Designing a minibinder against a YceI-like protein

A surface made of loops and short stretches of strand poses an awkward chemical problem. Its charged side chains, amides and exposed backbone are already well served by water, and a binder has to repay each group it covers while also fitting the nonpolar patches between them. The site studied here was of this kind, and belonged to a lipid/polyisoprenoid-binding YceI-like domain-containing protein from unclassified Flavobacteriales.

The target sequence was: MKALFISIIIILFGLHSQAQDVYRTQNGNMVVTTISADTVLKITTKELLVLLNYQNAKFEIKMDKSTFYTGNDSLDKKLKLMKYEIIEFNGKLDLEYINTNGHPPLDFQVEGILSTNDNIITGTGHLEHISNRGAYSCLLTLKFNIKKDDLGLNLEGLNLKNDIQIEIVQIVLNKAEDQ

The starting design, a 72-residue minibinder, was: SLEEIIMYKARLETLAAMLKVLENRLRALKKAGASEEAIEKVRTQIRILNQMYADTLHMLEEAEIEYEEENQ

This is the structural model for those sequences.
Amino acid sequence: MKALFISIIIILFGLHSQAQDVYRTQNGNMVVTTISADTVLKITTKELLVLLNYQNAKFEIKMDKSTFYTGNDSLDKKLKLMKYEIIEFNGKLDLEYINTNGHPPLDFQVEGILSTNDNIITGTGHLEHISNRGAYSCLLTLKFNIKKDDLGLNLEGLNLKNDIQIEIVQIVLNKAEDQ
Amino acid sequence: SLEEIIMYKARLETLAAMLKVLENRLRALKKAGASEEAIEKVRTQIRILNQMYADTLHMLEEAEIEYEEENQ
Repeated sequence: MKALFISIIIILFGLHSQAQDVYRTQNGNMVVTTISADTVLKITTKELLVLLNYQNAKFEIKMDKSTFYTGNDSLDKKLKLMKYEIIEFNGKLDLEYINTNGHPPLDFQVEGILSTNDNIITGTGHLEHISNRGAYSCLLTLKFNIKKDDLGLNLEGLNLKNDIQIEIVQIVLNKAEDQ
Repeated sequence: SLEEIIMYKARLETLAAMLKVLENRLRALKKAGASEEAIEKVRTQIRILNQMYADTLHMLEEAEIEYEEENQ
């Protein structure tokens, strides 16, 4: 009886501690850069949900297809109809320790899986600590090179090169409150 | 004091450079399949220096606030 009660308390404390070291935004920017014939094409969104857990270096992106802008009126109209069609990335940074109370600028590799398939993708990035009178945030930059079909946007009518570049440039993530 | 601010900034730069070397060494040890003992030794060094960095950053922030208040 007492051993079971103690185990339940330990589990609850562990879950609460994990939530304290989460940095997040709902307004992340992403640029997908590719080539159609001999022309550079950029596909953008300004509404990424991005989460980084400093305690375990787990990293998550959620992308709503309806937020993407291609510059092609027909495709953009189709994407707007795809509200709540979410592409998720779940991965981990190759950082063993990220001190939430402060750290130097860090370069890292990230590895993870997009929800569209089981392929492992890798990227590189840069992380900076920001403190303003005890309010913590971080500045995050990421770059991935992937196959167009991995992203799952189904860009019919565009003759895209198979290899595409994804950039998330200097987005600000705020430390979650202790709740 | 301005002297303290300059000192703390220099210390942070030194600690950051040391941490960058250790992080790269840790990655190389893992890639080479080094023993867990060798890896943990480097991890311990990284933890110690990260804590020193965070402590020094706090001291710098306090010194900067104090300097601004004295020169208002």

All structures and binding outcomes described here came from computational prediction, and none was measured. Substitutions were always in the binder, and each mutant was compared with the baseline, meaning the best design up to that point.

The first mutant, E to Y at position 23 in helix 1, ranked higher than the starting design. The glutamate had made no steady contact, whereas the tyrosine lay against target L95, E96 and L106 and hydrogen-bonded to the E96 backbone. A ring probably suited these leucines better than a negative charge did, especially near an acidic target residue. This mutant became the baseline.

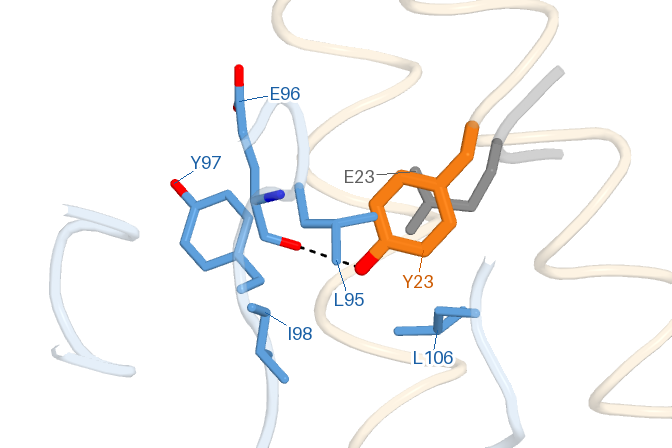
E to Y at position 23, with the old side chain in gray, the new one in orange, and target L95, E96, Y97 and L106 in blue. These views use one predicted model apiece and draw its polar contacts as dashes; a bond that most other predictions lack is treated as absent in the text.

Changing R to Y at position 27, a turn further along, was predicted to be harmful. The arginine had rested against target D94, formed a salt bridge with it and hydrogen-bonded to the backbone of target D107. Tyrosine found no lasting partner, presumably because it lacks the charge and multiple donors of a guanidinium group. R27 stayed.

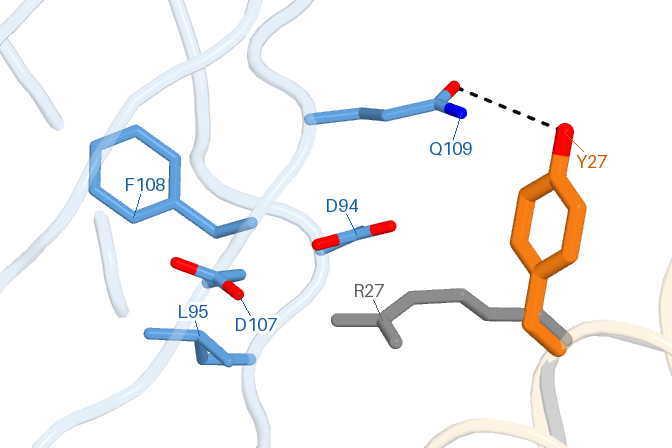
R to Y at position 27, near target D94, D107 and F108.

With A to F at position 16 in helix 1, the design ranked lower. Alanine had touched target P104, and phenylalanine reached P105 as well, but binder Y23 lost its contact with target L95. The bulky ring may have nudged the helix out of place, and the alanine was kept.

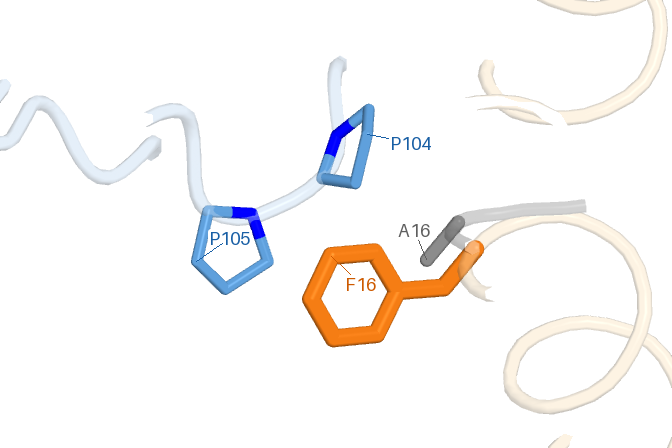
A to F at position 16, beside target P104 and P105.

A mutant combining A to L at position 16 with Y to F at position 23 ranked worse and was dropped. Leucine met target P104 just as alanine had. Phenylalanine kept only target L106 among the tyrosine's partners, and had no hydroxyl to offer the target backbone. Binder R27 also lost its hydrogen bond to target D107. Either the missing hydroxyl or the added bulk at position 16 could have been responsible.

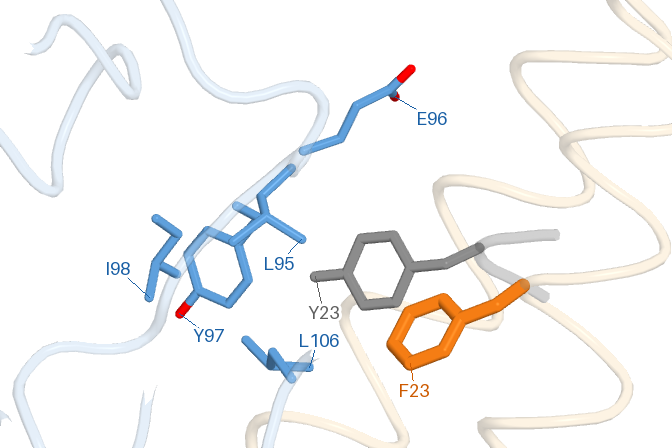
Y to F at position 23, with target L95, E96 and L106.

In helix 2, Q to L at position 51 together with L to N at position 57 gave weaker predicted binding. Glutamine had hydrogen-bonded to target N99, which leucine could only graze. Position 57 brushed target N101 and G102 both before and after, and lost a faint contact with target H129. The lost hydrogen bond was a plausible cause, though it was not isolated. Neither substitution was kept.

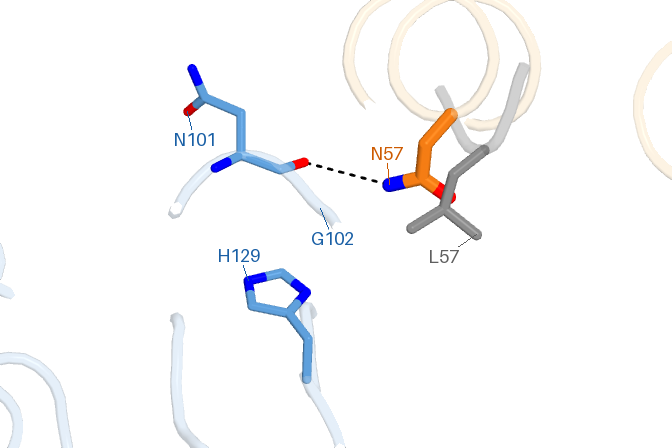
L to N at position 57, near target N101, G102 and H129.

The substitution Y to H at position 53 in helix 2 ranked far lower. Tyrosine had covered target G102, H103 and P104, and with histidine the binder could not be placed reliably. Aromatic rings pack well against proline and flat stretches of backbone, so the smaller, more polar imidazole may have been inadequate for this loop. The baseline was unchanged.

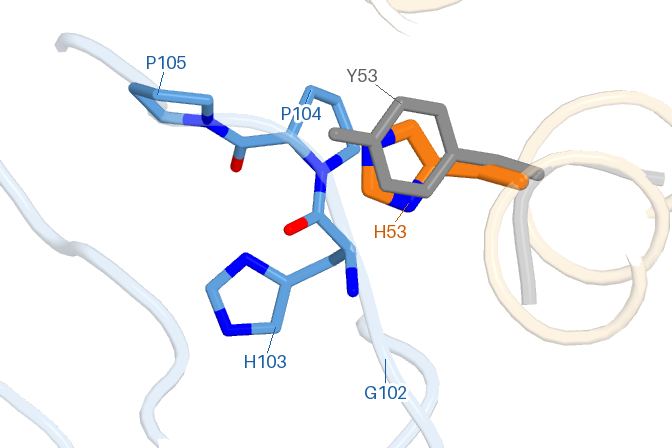
Y to H at position 53, overlaid on the baseline's pose, with target G102, H103, P104 and P105.

The modelled interface improved with T to E at position 14 and N to D at position 50. Position 14, in helix 1, had no steady target contact in either form. At position 50, in helix 2, asparagine had hydrogen-bonded to the backbone of target Y97, and aspartate bonded to its side chain instead. A carboxylate is a good acceptor for a tyrosine hydroxyl, which might explain the gain, although an indirect effect of E14 could not be excluded. The gain came even though binder A16 left target P104 and binder Y23 lost target L95 and the bond to the E96 backbone. Both substitutions entered the baseline.

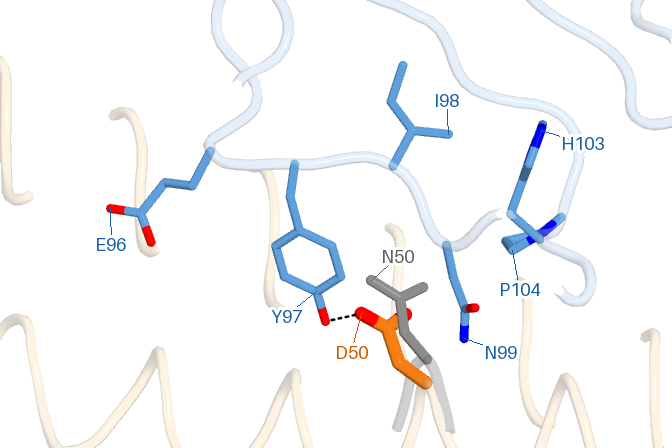
N to D at position 50, among target E96, Y97, N99 and H103.

Pairing K to S at position 30 in helix 1 with D to H at position 50 was predicted to be very harmful. Serine gave up the lysine's salt bridge to target E96, and histidine traded the bond to target Y97 for packing against I98 and N99. Binder L26 and R43 also stopped packing against target E96. Although A16 and Y23 recovered their earlier contacts, these evidently did not cover the losses, and the pair was discarded.

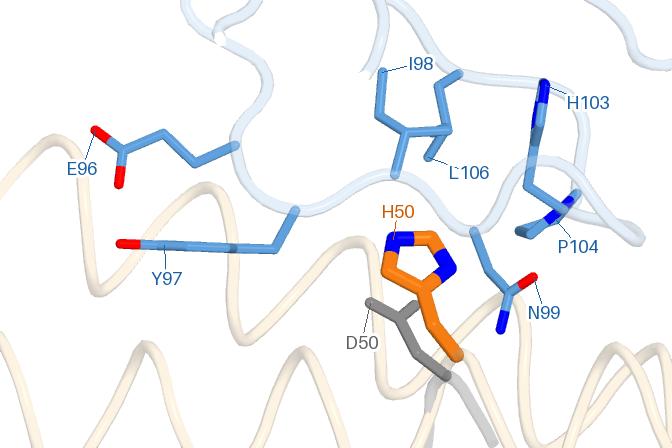
D to H at position 50, with target Y97, I98 and N99.

The mutant carrying L to Q at position 19 and L to N at position 60 ranked better and became the baseline. In helix 1, glutamine leaned on target P104 as leucine had, while position 60 in helix 2 had no regular partner before or after. The contacts did not explain the improvement. Polar amides may simply have suited partly exposed positions better than leucines.

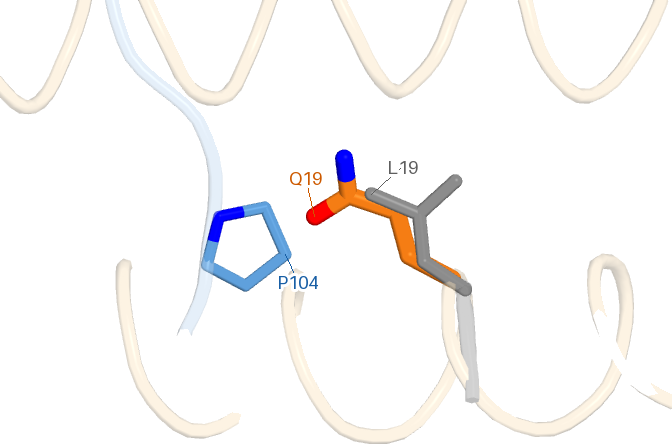
L to Q at position 19, next to target P104.

After Y to W at position 53 and E to P at position 61, the modelled interface deteriorated. Tryptophan kept target H103 and P104 and added G102. Proline, however, lost the glutamate's hydrogen bonds to target S131 and the backbone of R133, and it may also have distorted helix 2, since it has no backbone NH. The tryptophan's own effect remained unknown, and the baseline stood.

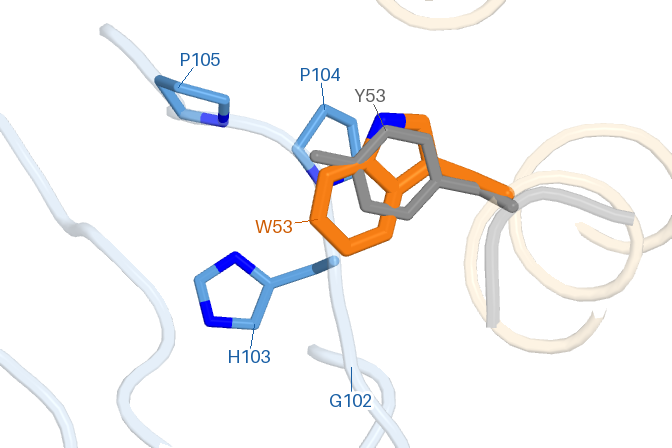
Y to W at position 53, beside target G102, H103 and P104.

Combining D to F at position 50 with Y to W at position 53 ranked far worse. Phenylalanine spread over target Y97, H103, P104 and L106, and tryptophan covered target G102 through P105 while hydrogen-bonding to the H103 backbone. Yet the aspartate's bond to target Y97 was gone, as was the contact of binder A54 with target N101. Two large rings may have crowded the loop, so more contact need not have meant a better fit. Neither was retained.

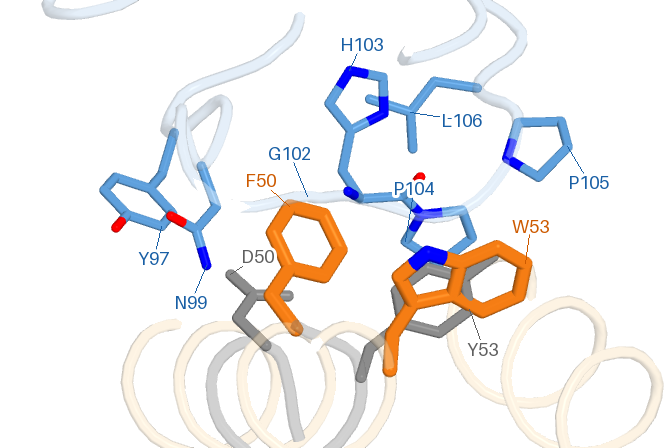
Y to W at position 53 and D to F at position 50, with target Y97, H103, P104 and L106.

For Q to L at position 19 with D to K at position 50, predicted binding was much weaker. No dependable arrangement of the complex emerged, so the old contacts with target P104 and Y97 could not be followed. Leucine at position 19 had been compatible with a defined pose earlier, which cast suspicion on the lysine, a longer side chain of opposite charge. Q19 and D50 remained.

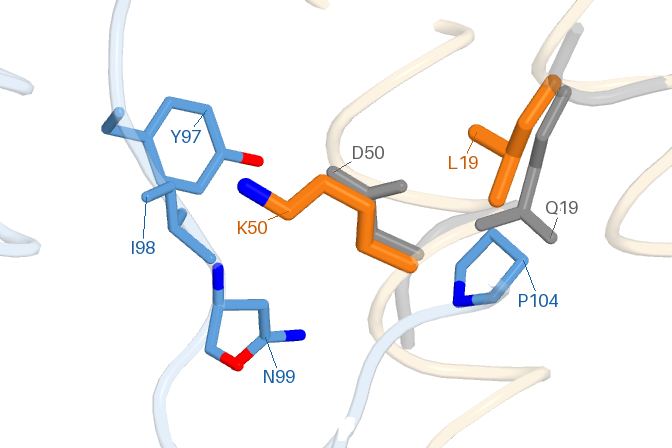
D to K at position 50 and Q to L at position 19, overlaid on the baseline's pose, with target Y97, N99 and P104.

The next mutant, R to Q at position 27 with E to D at position 61, ranked much lower and was set aside. Glutamine kept neither the salt bridge to target D94 nor the bonds to the D94 and D107 backbones. Aspartate only skimmed target S131, losing the glutamate's bonds to it and to R133. Both changes look mild on paper, but one removed a charge and both shortened a side chain whose reach probably mattered.

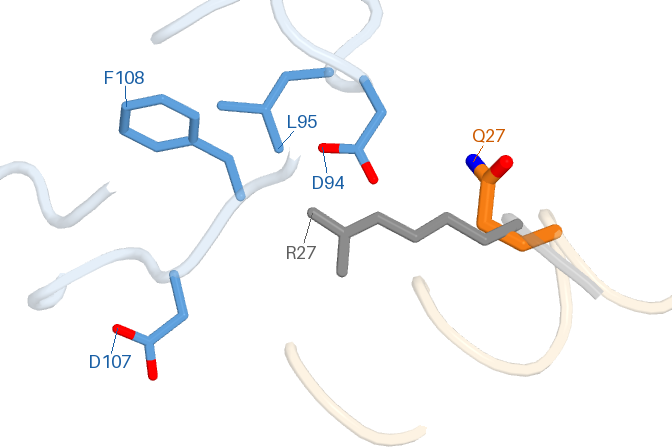
R to Q at position 27, near target D94 and D107.

Introducing R to Y at position 27 alongside L to A at position 57 was predicted to be highly harmful. The arginine had tied the binder to target D94 and D107, the leucine had lightly touched target G102 and H129, and the mutant had no trustworthy pose. Tyrosine alone had cost less on an earlier baseline, so L57 may have mattered more than its contacts suggested, though the backgrounds differed. The baseline was kept.

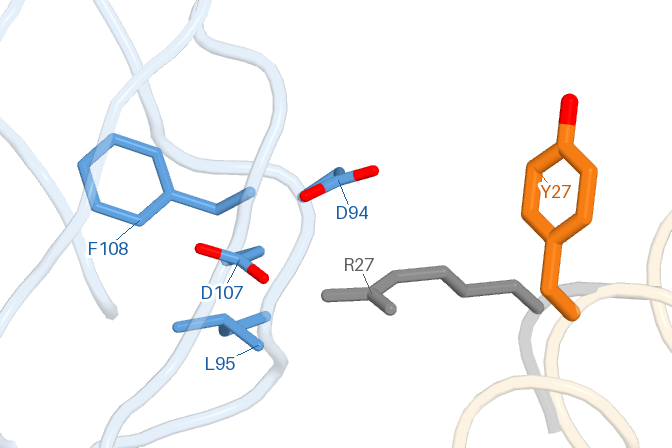
R to Y at position 27, overlaid on the baseline's pose, with target D94, L95, D107 and F108.

On its own, A to L at position 54 in helix 2 ranked far lower. Alanine had sat against target N101, and leucine touched both N101 and G102. No lost contact accounted for the result. The helix probably passed so close to the loop that there was room for little more than a methyl group. A54 was retained.

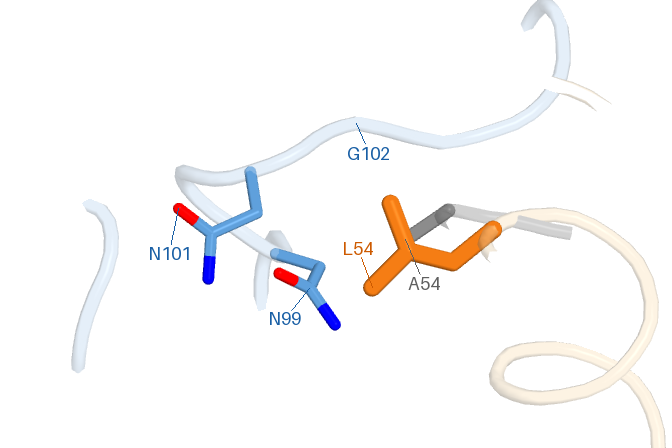
A to L at position 54, beside target N99, N101 and G102.

With R to S at position 47 and D to S at position 50, both in helix 2, the modelled interface deteriorated sharply. Position 47 only grazed target Y97 in either form, while the hydrogen bond from position 50 moved from target Y97 to N99. The new partner may have been a poor replacement, and two serines may also have destabilized the helix. Neither was carried forward.

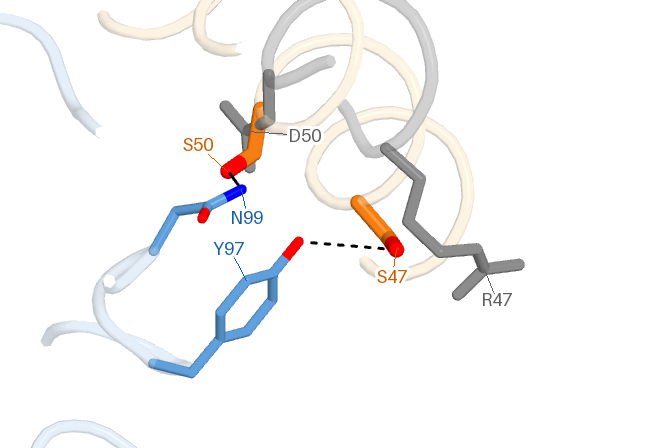
D to S at position 50 and R to S at position 47, with target Y97 and N99.

A mutant with D to E at position 50 and E to I at position 61 ranked much worse and was not adopted. Glutamate still hydrogen-bonded to target Y97 and also packed against it. Isoleucine, however, could not bond to target S131 or R133, and binder L26 lost contact with target E96. The loss at position 61 was the more visible explanation, but the longer acid at position 50 could also have shifted the binder.

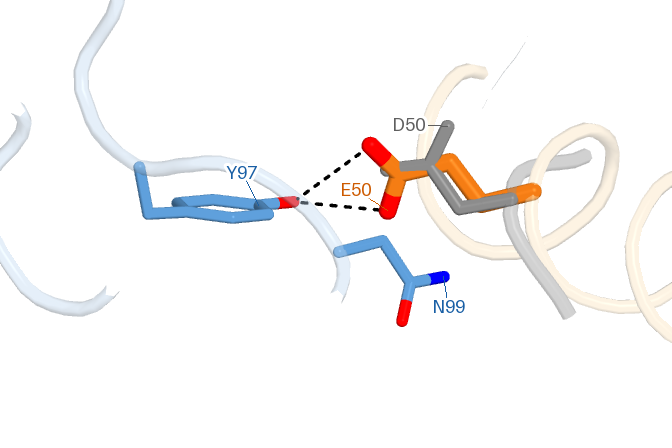
D to E at position 50, near target Y97 and N99.

The best design overall carried T to E at position 14, L to Q at position 19, E to Y at position 23, N to D at position 50 and L to N at position 60. It ranked far higher than the starting design, and its interface was predicted with confidence.

Its sequence was: SLEEIIMYKARLEELAAMQKVLYNRLRALKKAGASEEAIEKVRTQIRILDQMYADTLHMNEEAEIEYEEENQ

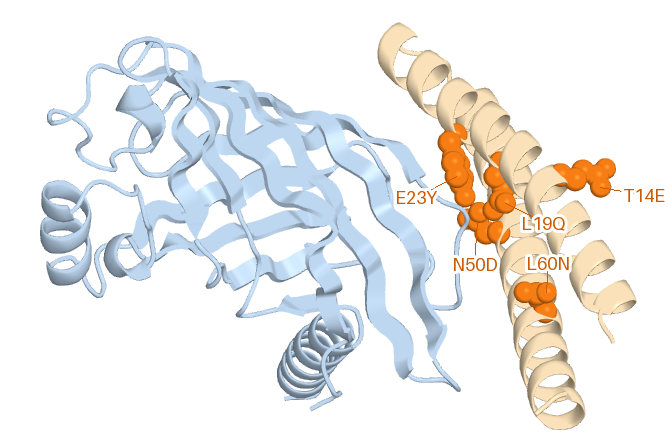
The whole final complex, with the target in pale blue, the binder in pale orange and the side chains that differ from the start as orange spheres.

Taken together, the predictions favored a binder that met the target's acidic loop with positive charge: arginine at position 27 for target D94 and the nearby backbone, and binder K30 and R43 for target E96, with binder L26 packed alongside. They favored tyrosine at position 23 against target L106, and at position 53 against target H103 and P104. In helix 2, they preferred aspartate at position 50 for target Y97 and glutamate at position 61 for target S131 and the R133 backbone, although both preferences rested on paired substitutions. Binder E68 added a salt bridge to target R133, and binder Q19 rested on target P104.

The predictions disfavored replacing R27, shrinking Y53 to histidine and putting bulk where alanine sat at positions 16 and 54. Every mutant that gave up D50 or E61 also ranked lower. Overall, they rewarded side chains matched to their partners in charge and length more than side chains that simply covered more of the target.